Tuning a nanobody against a MoaD/ThiS family protein

How does a binder grip a surface that mixes oily side chains with acids and exposed backbone? Covering hydrocarbon is usually favorable, but polar groups stripped of water need new partners. That is the problem posed by our target, a MoaD/ThiS family protein from Nesterenkonia.

The target sequence is: MGAVTVRLYAAAAEAAGTHQLSVELSSSPMALQQLLTELNETASVGRAPVADAGRVPSLERVCAQSSFLINGTRAPVSRGQVTIGDVVDVLPPFAGG

The starting nanobody is: QVQLVESGGGSVQAGGSLRLSCAASGRISSLYNMAWFRQAPGKERENVAVITASGSIKYYAESVKGRFTISRDNAKNTVYLQMNSLKPEDTAVYYCAAARRGKYRIGYYGGYDYWGQGTQVTVSS

Every structure and outcome here is a computed prediction, not a measurement. Numbering runs sequentially along each chain, without an antibody scheme. All substitutions are in the nanobody, at positions 52 to 59 in its CDR2 loop or 101 to 108 in CDR3. Each mutant is built from and compared with the reference, the best design so far, and only a mutant that ranks better is carried forward. The first reference is the starting nanobody, which has no reliable pose on the target.

Problem: What happens when an isoleucine in each loop turns polar, in Ile57Asn/Ile106Lys?

Solution: The mutant ranks worse. Neither it nor the reference can be placed with confidence, so contacts cannot explain the difference.

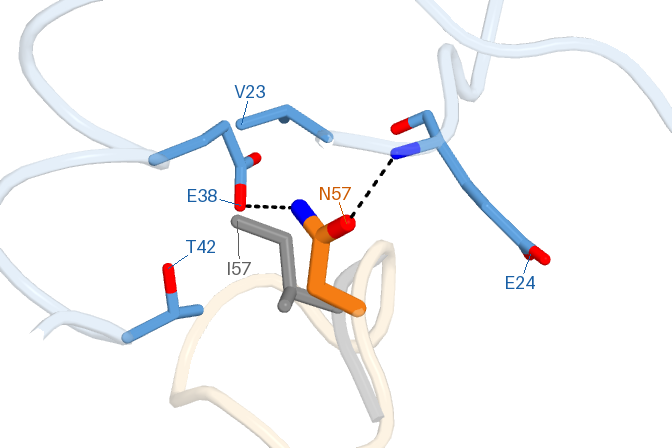
Ile57Asn, old side chain gray and new orange, with target Val23, Glu24, Glu38 and Thr42 in blue and the old binder overlaid on the new pose. Throughout, dashed lines are the polar contacts of just the one model drawn; the description keeps to bonds found in a majority of the models.

Problem: How does Ile57Val/Tyr108Asp fare?

Solution: It ranks better and becomes the reference. A definite pose appears, with the small, oily Val57 resting against the target's Leu21, Val23, Leu39 and Thr42, between a strand and a helix. Asp108 makes no lasting contact. Valine seems well suited to this patch, but either substitution could be responsible.

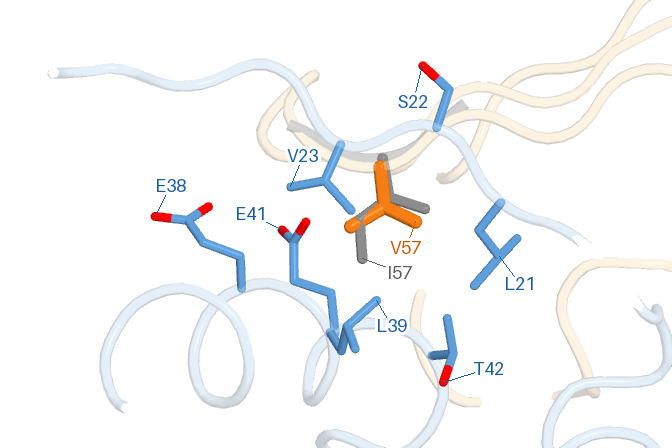
Ile57Val with target Leu21, Val23, Leu39 and Thr42.

Problem: What does Lys58Ser/Gly102Val do?

Solution: It ranks far worse, with no dependable pose. In the reference, Lys58 pairs its backbone with target Ser22 and forms a salt bridge with target Glu24, while Gly102 grazes the target's Ser44 to Gly46 loop. Serine cannot supply the charge, which may explain part of the loss.

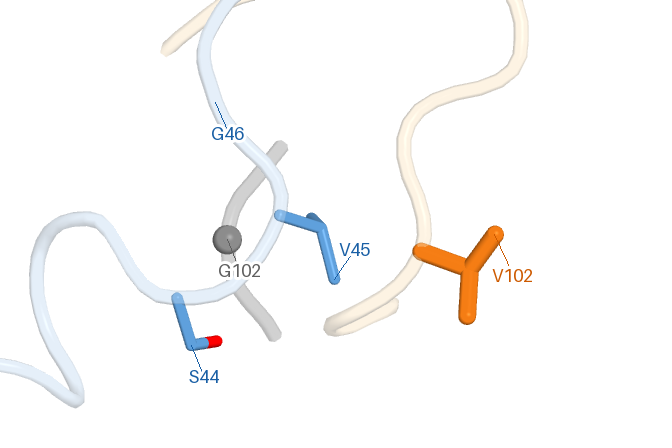
Gly102Val on the reference pose, with target Ser44, Val45 and Gly46.

Problem: Where does Tyr59Ser/Arg105Lys land?

Solution: Far worse than the reference, and its placement is uncertain. Tyr59 normally leans on target Thr18. Arg105 hydrogen bonds to the backbone of target Glu14 and lies along Ala15 to Gly17. Serine lacks the ring and lysine the broad guanidinium group, so either could matter.

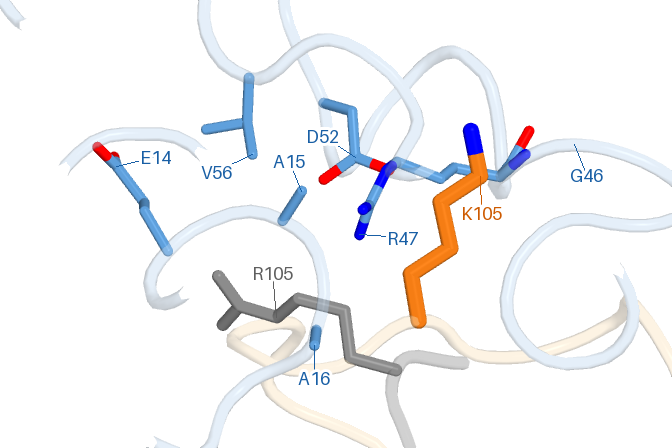
Arg105Lys on the reference pose, with target Glu14, Ala15, Ala16 and Arg47.

Problem: And the same lysine with another partner, Gly102Arg/Arg105Lys?

Solution: This ranks worse and lacks a clear pose. Position 105 already holds a positive charge near the target's Arg47, and another at 102 may add repulsion.

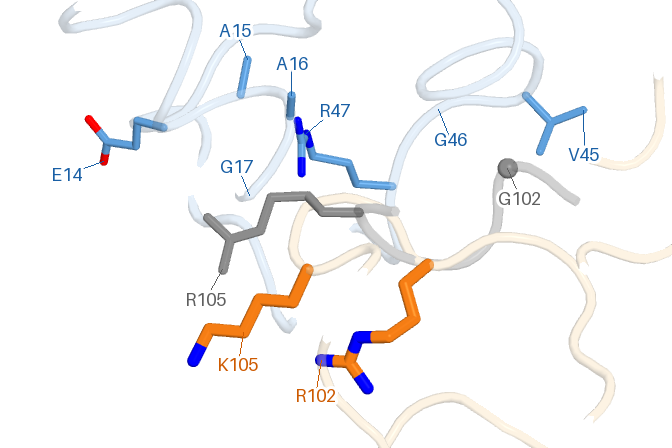
Gly102Arg/Arg105Lys on the reference pose, with target Glu14 to Gly17 and Val45 to Arg47.

Problem: What comes of replacing two CDR2 hydroxyls, in Thr52Leu/Ser56Asp?

Solution: The ranking is far worse, and the pose becomes unreliable. Thr52 hydrogen bonds to target Glu41, and Ser56 to target Glu38 while also pairing backbones with target Glu24. Leucine's side chain cannot donate a hydrogen bond, and aspartate would bring acid up to acid, so both are plausible liabilities.

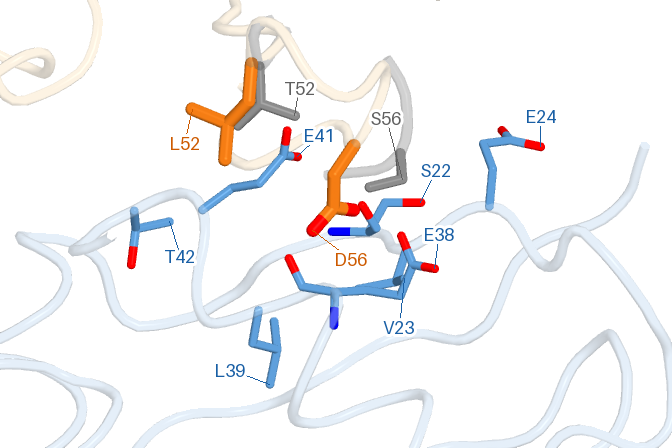
Thr52Leu/Ser56Asp on the reference pose, with target Glu24, Glu38 and Glu41.

Problem: How does Tyr59Leu/Gly102Tyr compare?

Solution: It ranks about the same, so the reference stays. The nanobody sits differently, however. Position 59 leaves target Thr18 for Val23, Leu39, Thr42 and Val45, and Tyr102 lies against target Glu41. A large residue at 102 is evidently tolerable in this other arrangement.

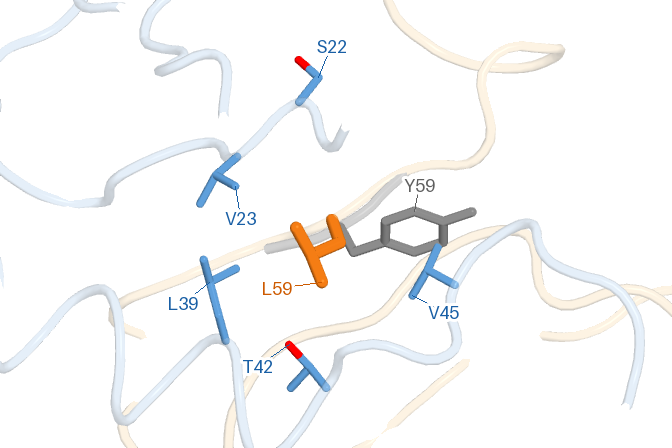
Tyr59Leu with target Val23, Leu39, Thr42 and Val45, the old binder overlaid on the new pose.

Problem: What about making CDR3 more polar with Gly102Asn/Ile106Thr?

Solution: The mutant ranks far worse and cannot be placed reliably. In the reference, Ile106 touches target Leu21 and Thr42 and shares a backbone hydrogen bond with target Ala16. The smaller, more polar threonine probably covers that surface less well.

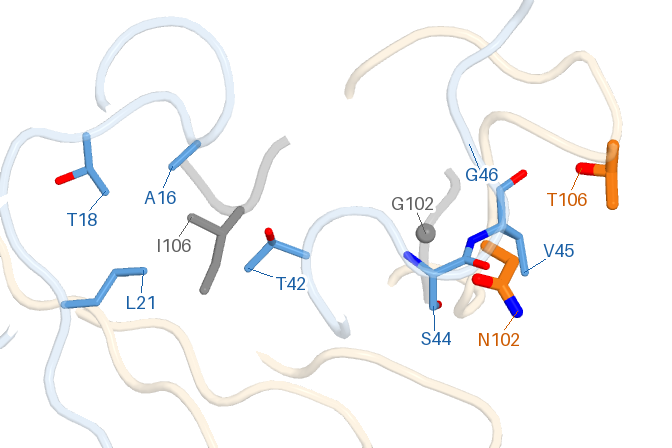
Gly102Asn/Ile106Thr on the reference pose, with target Ala16, Leu21, Thr42 and Ser44 to Gly46.

Problem: Suppose one loop loses a hydroxyl and the other gains one, in Thr52Val/Ile106Thr?

Solution: That ranks worse, with no settled pose. Valine has nearly threonine's shape but cannot make its hydrogen bond to target Glu41. That cost cannot be separated from the change at 106.

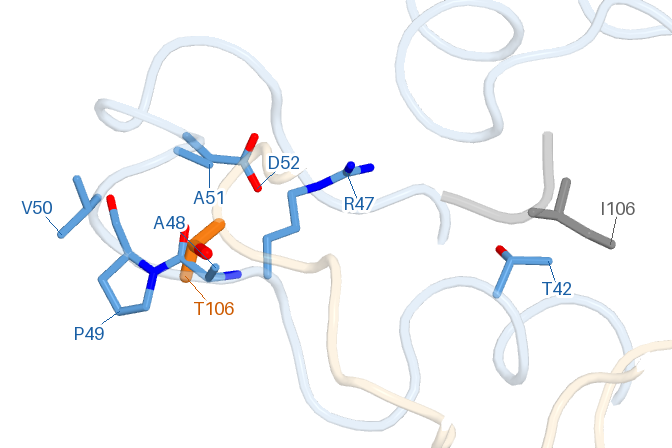
Ile106Thr on the reference pose, with target Thr42 and Arg47 to Asp52.

Problem: What follows from removing two CDR3 charges, in Arg101Thr/Arg105Ser?

Solution: A worse ranking and an uncertain pose. Arg101 only brushes target Glu41, Ser44 and Val45. Ser105 would relieve any repulsion from target Arg47, but it is probably too short to replace arginine's packing.

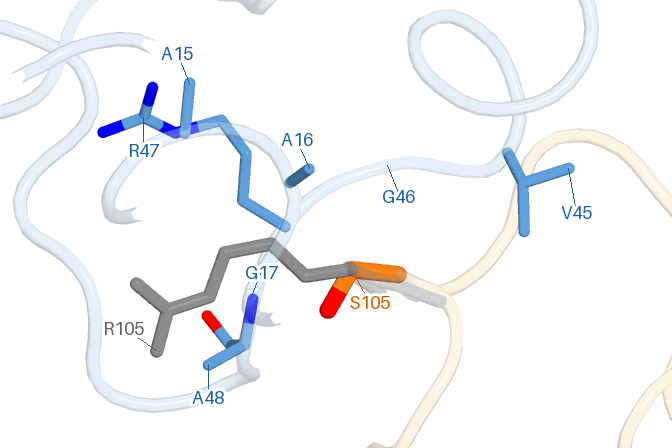
Arg105Ser with target Ala15 to Gly17 and Val45 to Ala48.

Problem: How does the design respond to Lys103Pro/Ile106Thr?

Solution: It ranks far worse and loses its defined pose. Lys103 skims the target's Val45 to Arg47, and proline would restrict the backbone there. All three mutants carrying Thr106 rank lower, which casts suspicion on it, though it never appears alone.

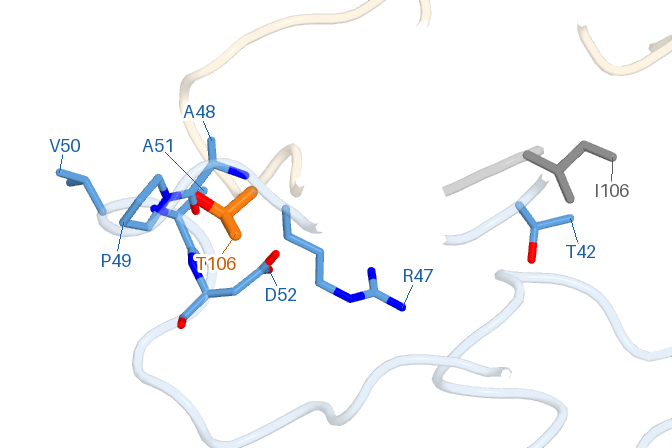
Ile106Thr overlaid on the reference pose, with target Thr42 and Arg47 to Asp52.

Problem: What is the effect of Thr52Ile/Gly55Asp?

Solution: This pair ranks far worse, without a trustworthy pose. Isoleucine removes the hydroxyl that serves target Glu41. Gly55 lies just within reach of target Glu24, so an aspartate there may be repelled.

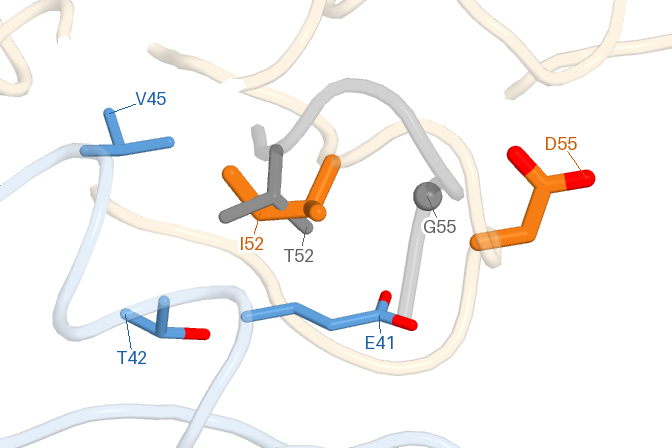
Thr52Ile/Gly55Asp with target Glu41, Thr42 and Val45.

Problem: What if two serines change, in Ser54Gly/Ser56Asp?

Solution: The result is far worse, and no firm pose emerges. Ser54 holds target Glu41 through both backbone and side chain. Glycine drops the hydroxyl and may loosen the loop, while Asp56 would again face target Glu38.

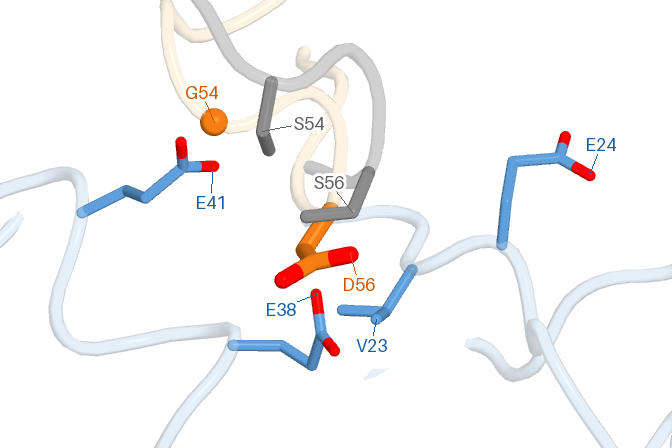
Ser54Gly/Ser56Asp on the reference pose, with target Glu24, Glu38 and Glu41.

Problem: Where does Ser54Thr/Gly55Glu rank?

Solution: Worse, with its placement in doubt. Threonine keeps a hydroxyl for target Glu41, but its extra methyl may crowd the turn, or the new acid may sit poorly near target Glu24.

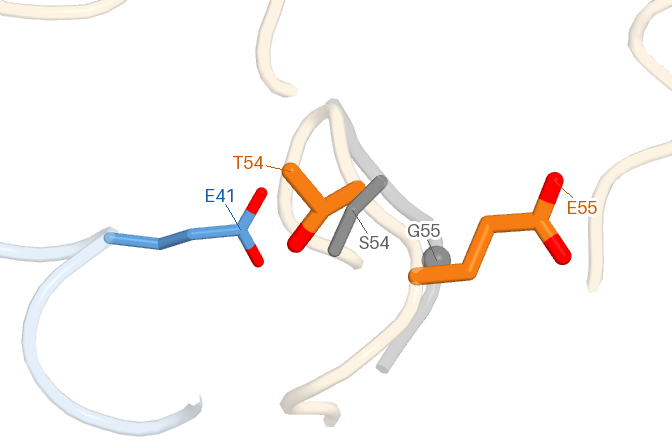
Ser54Thr/Gly55Glu on the reference pose, with target Glu41.

Problem: How does Ser54Gly/Tyr59Asp turn out?

Solution: It ranks far worse and has no convincing pose. The hydroxyl directed at target Glu41 and the ring resting on target Thr18 both disappear, and another negative charge probably does not help beside this acidic site.

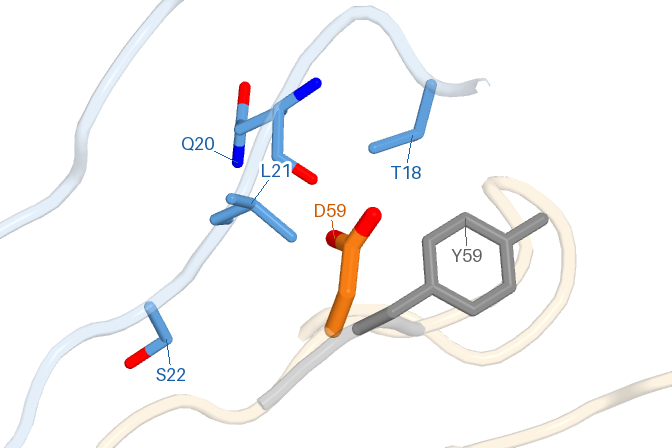
Tyr59Asp on the reference pose, with target Thr18, Gln20, Leu21 and Ser22.

Problem: What do a branched side chain and a charge reversal do, in Tyr59Ile/Arg101Asp?

Solution: Together they rank far worse, leaving the pose unresolved. Isoleucine may not reproduce the flat ring's fit on target Thr18, and Asp101 would put a like charge near target Glu41.

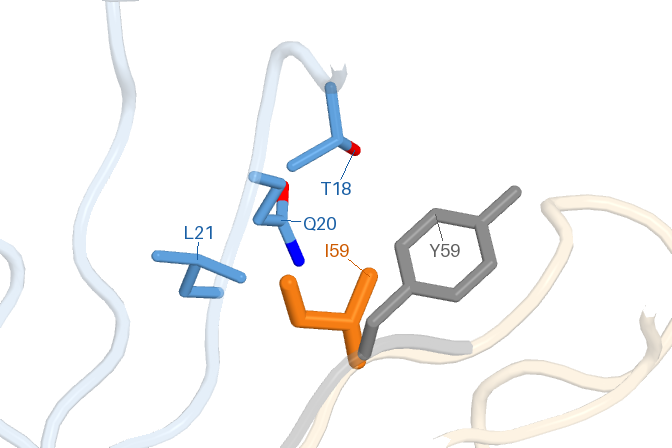
Tyr59Ile on the reference pose, with target Thr18, Gln20 and Leu21.

Problem: What happens with Thr52Ser/Arg105Phe?

Solution: It ranks far better and becomes the reference. Ser52 keeps both the hydrogen bond and the packing with target Glu41. Position 105 gives up its contacts along target Glu14 to Gly17 and its charge near target Arg47, and the new ring rests on target Thr42. The pose shifts: the backbone of Lys103 now hydrogen bonds to target Ser44 and Val45, and Ile106 moves from target Leu21 to Thr18. A large, neutral residue may let CDR3 settle against the target's loop, although the two substitutions share the credit.

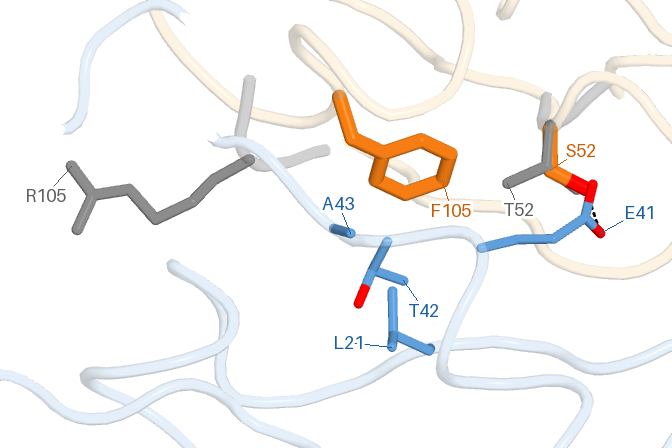
Thr52Ser/Arg105Phe with target Leu21, Glu41, Thr42 and Ala43, the old binder overlaid on the new pose.

The best design overall is Thr52Ser/Ile57Val/Arg105Phe/Tyr108Asp, which ranks far better than the start and has a confidently predicted interface.

Its sequence is: QVQLVESGGGSVQAGGSLRLSCAASGRISSLYNMAWFRQAPGKERENVAVISASGSVKYYAESVKGRFTISRDNAKNTVYLQMNSLKPEDTAVYYCAAARRGKYFIGDYGGYDYWGQGTQVTVSS

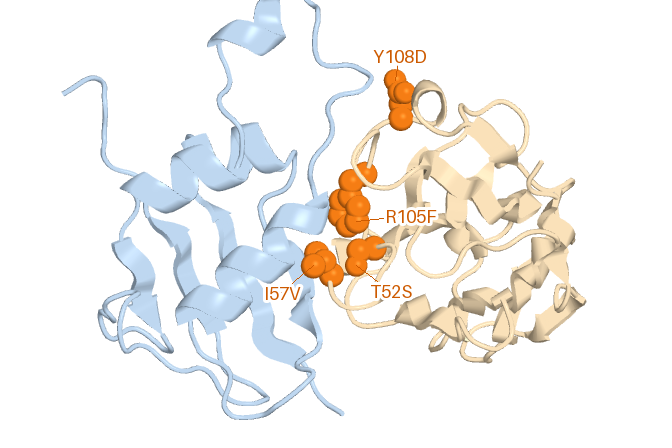
The final complex, target pale blue and nanobody pale orange, with side chains that differ from the start as orange spheres.

So what does this target want? In CDR2, the predictions favor small hydroxyl side chains facing the acidic helix. Ser52, Ser54 and Ser56 all hydrogen bond to target Glu41, and Ser56 also reaches target Glu38. The backbones of residues 56 and 58 pair with the target's strand at Glu24 and Ser22. Between them, a compact hydrophobe, Val57, now rests on target Leu21 and Glu38. Lys58 supplies a positive charge for target Glu24, and Tyr59 a ring for target Thr18.

In CDR3, the favored arrangement has Arg101 forming a salt bridge with target Glu41, and the backbone of Lys103 bonding to the target's Ser44 to Gly46 loop. Bulky, uncharged residues follow: Tyr104, Phe105 and Ile106 cover target Arg47, Thr42 and Thr18, respectively.

The predictions disfavor acids at 55, 56, 59 and 101, loss of the hydroxyl at 52 or 54, and small polar replacements at 58, 59, 105 and 106. Since every substitution comes with a partner, these are inferred patterns. Together they point to a binder that offers the target's glutamates hydrogen bond donors and positive charge, pairs with its exposed backbone, and covers the surface between with nonpolar side chains.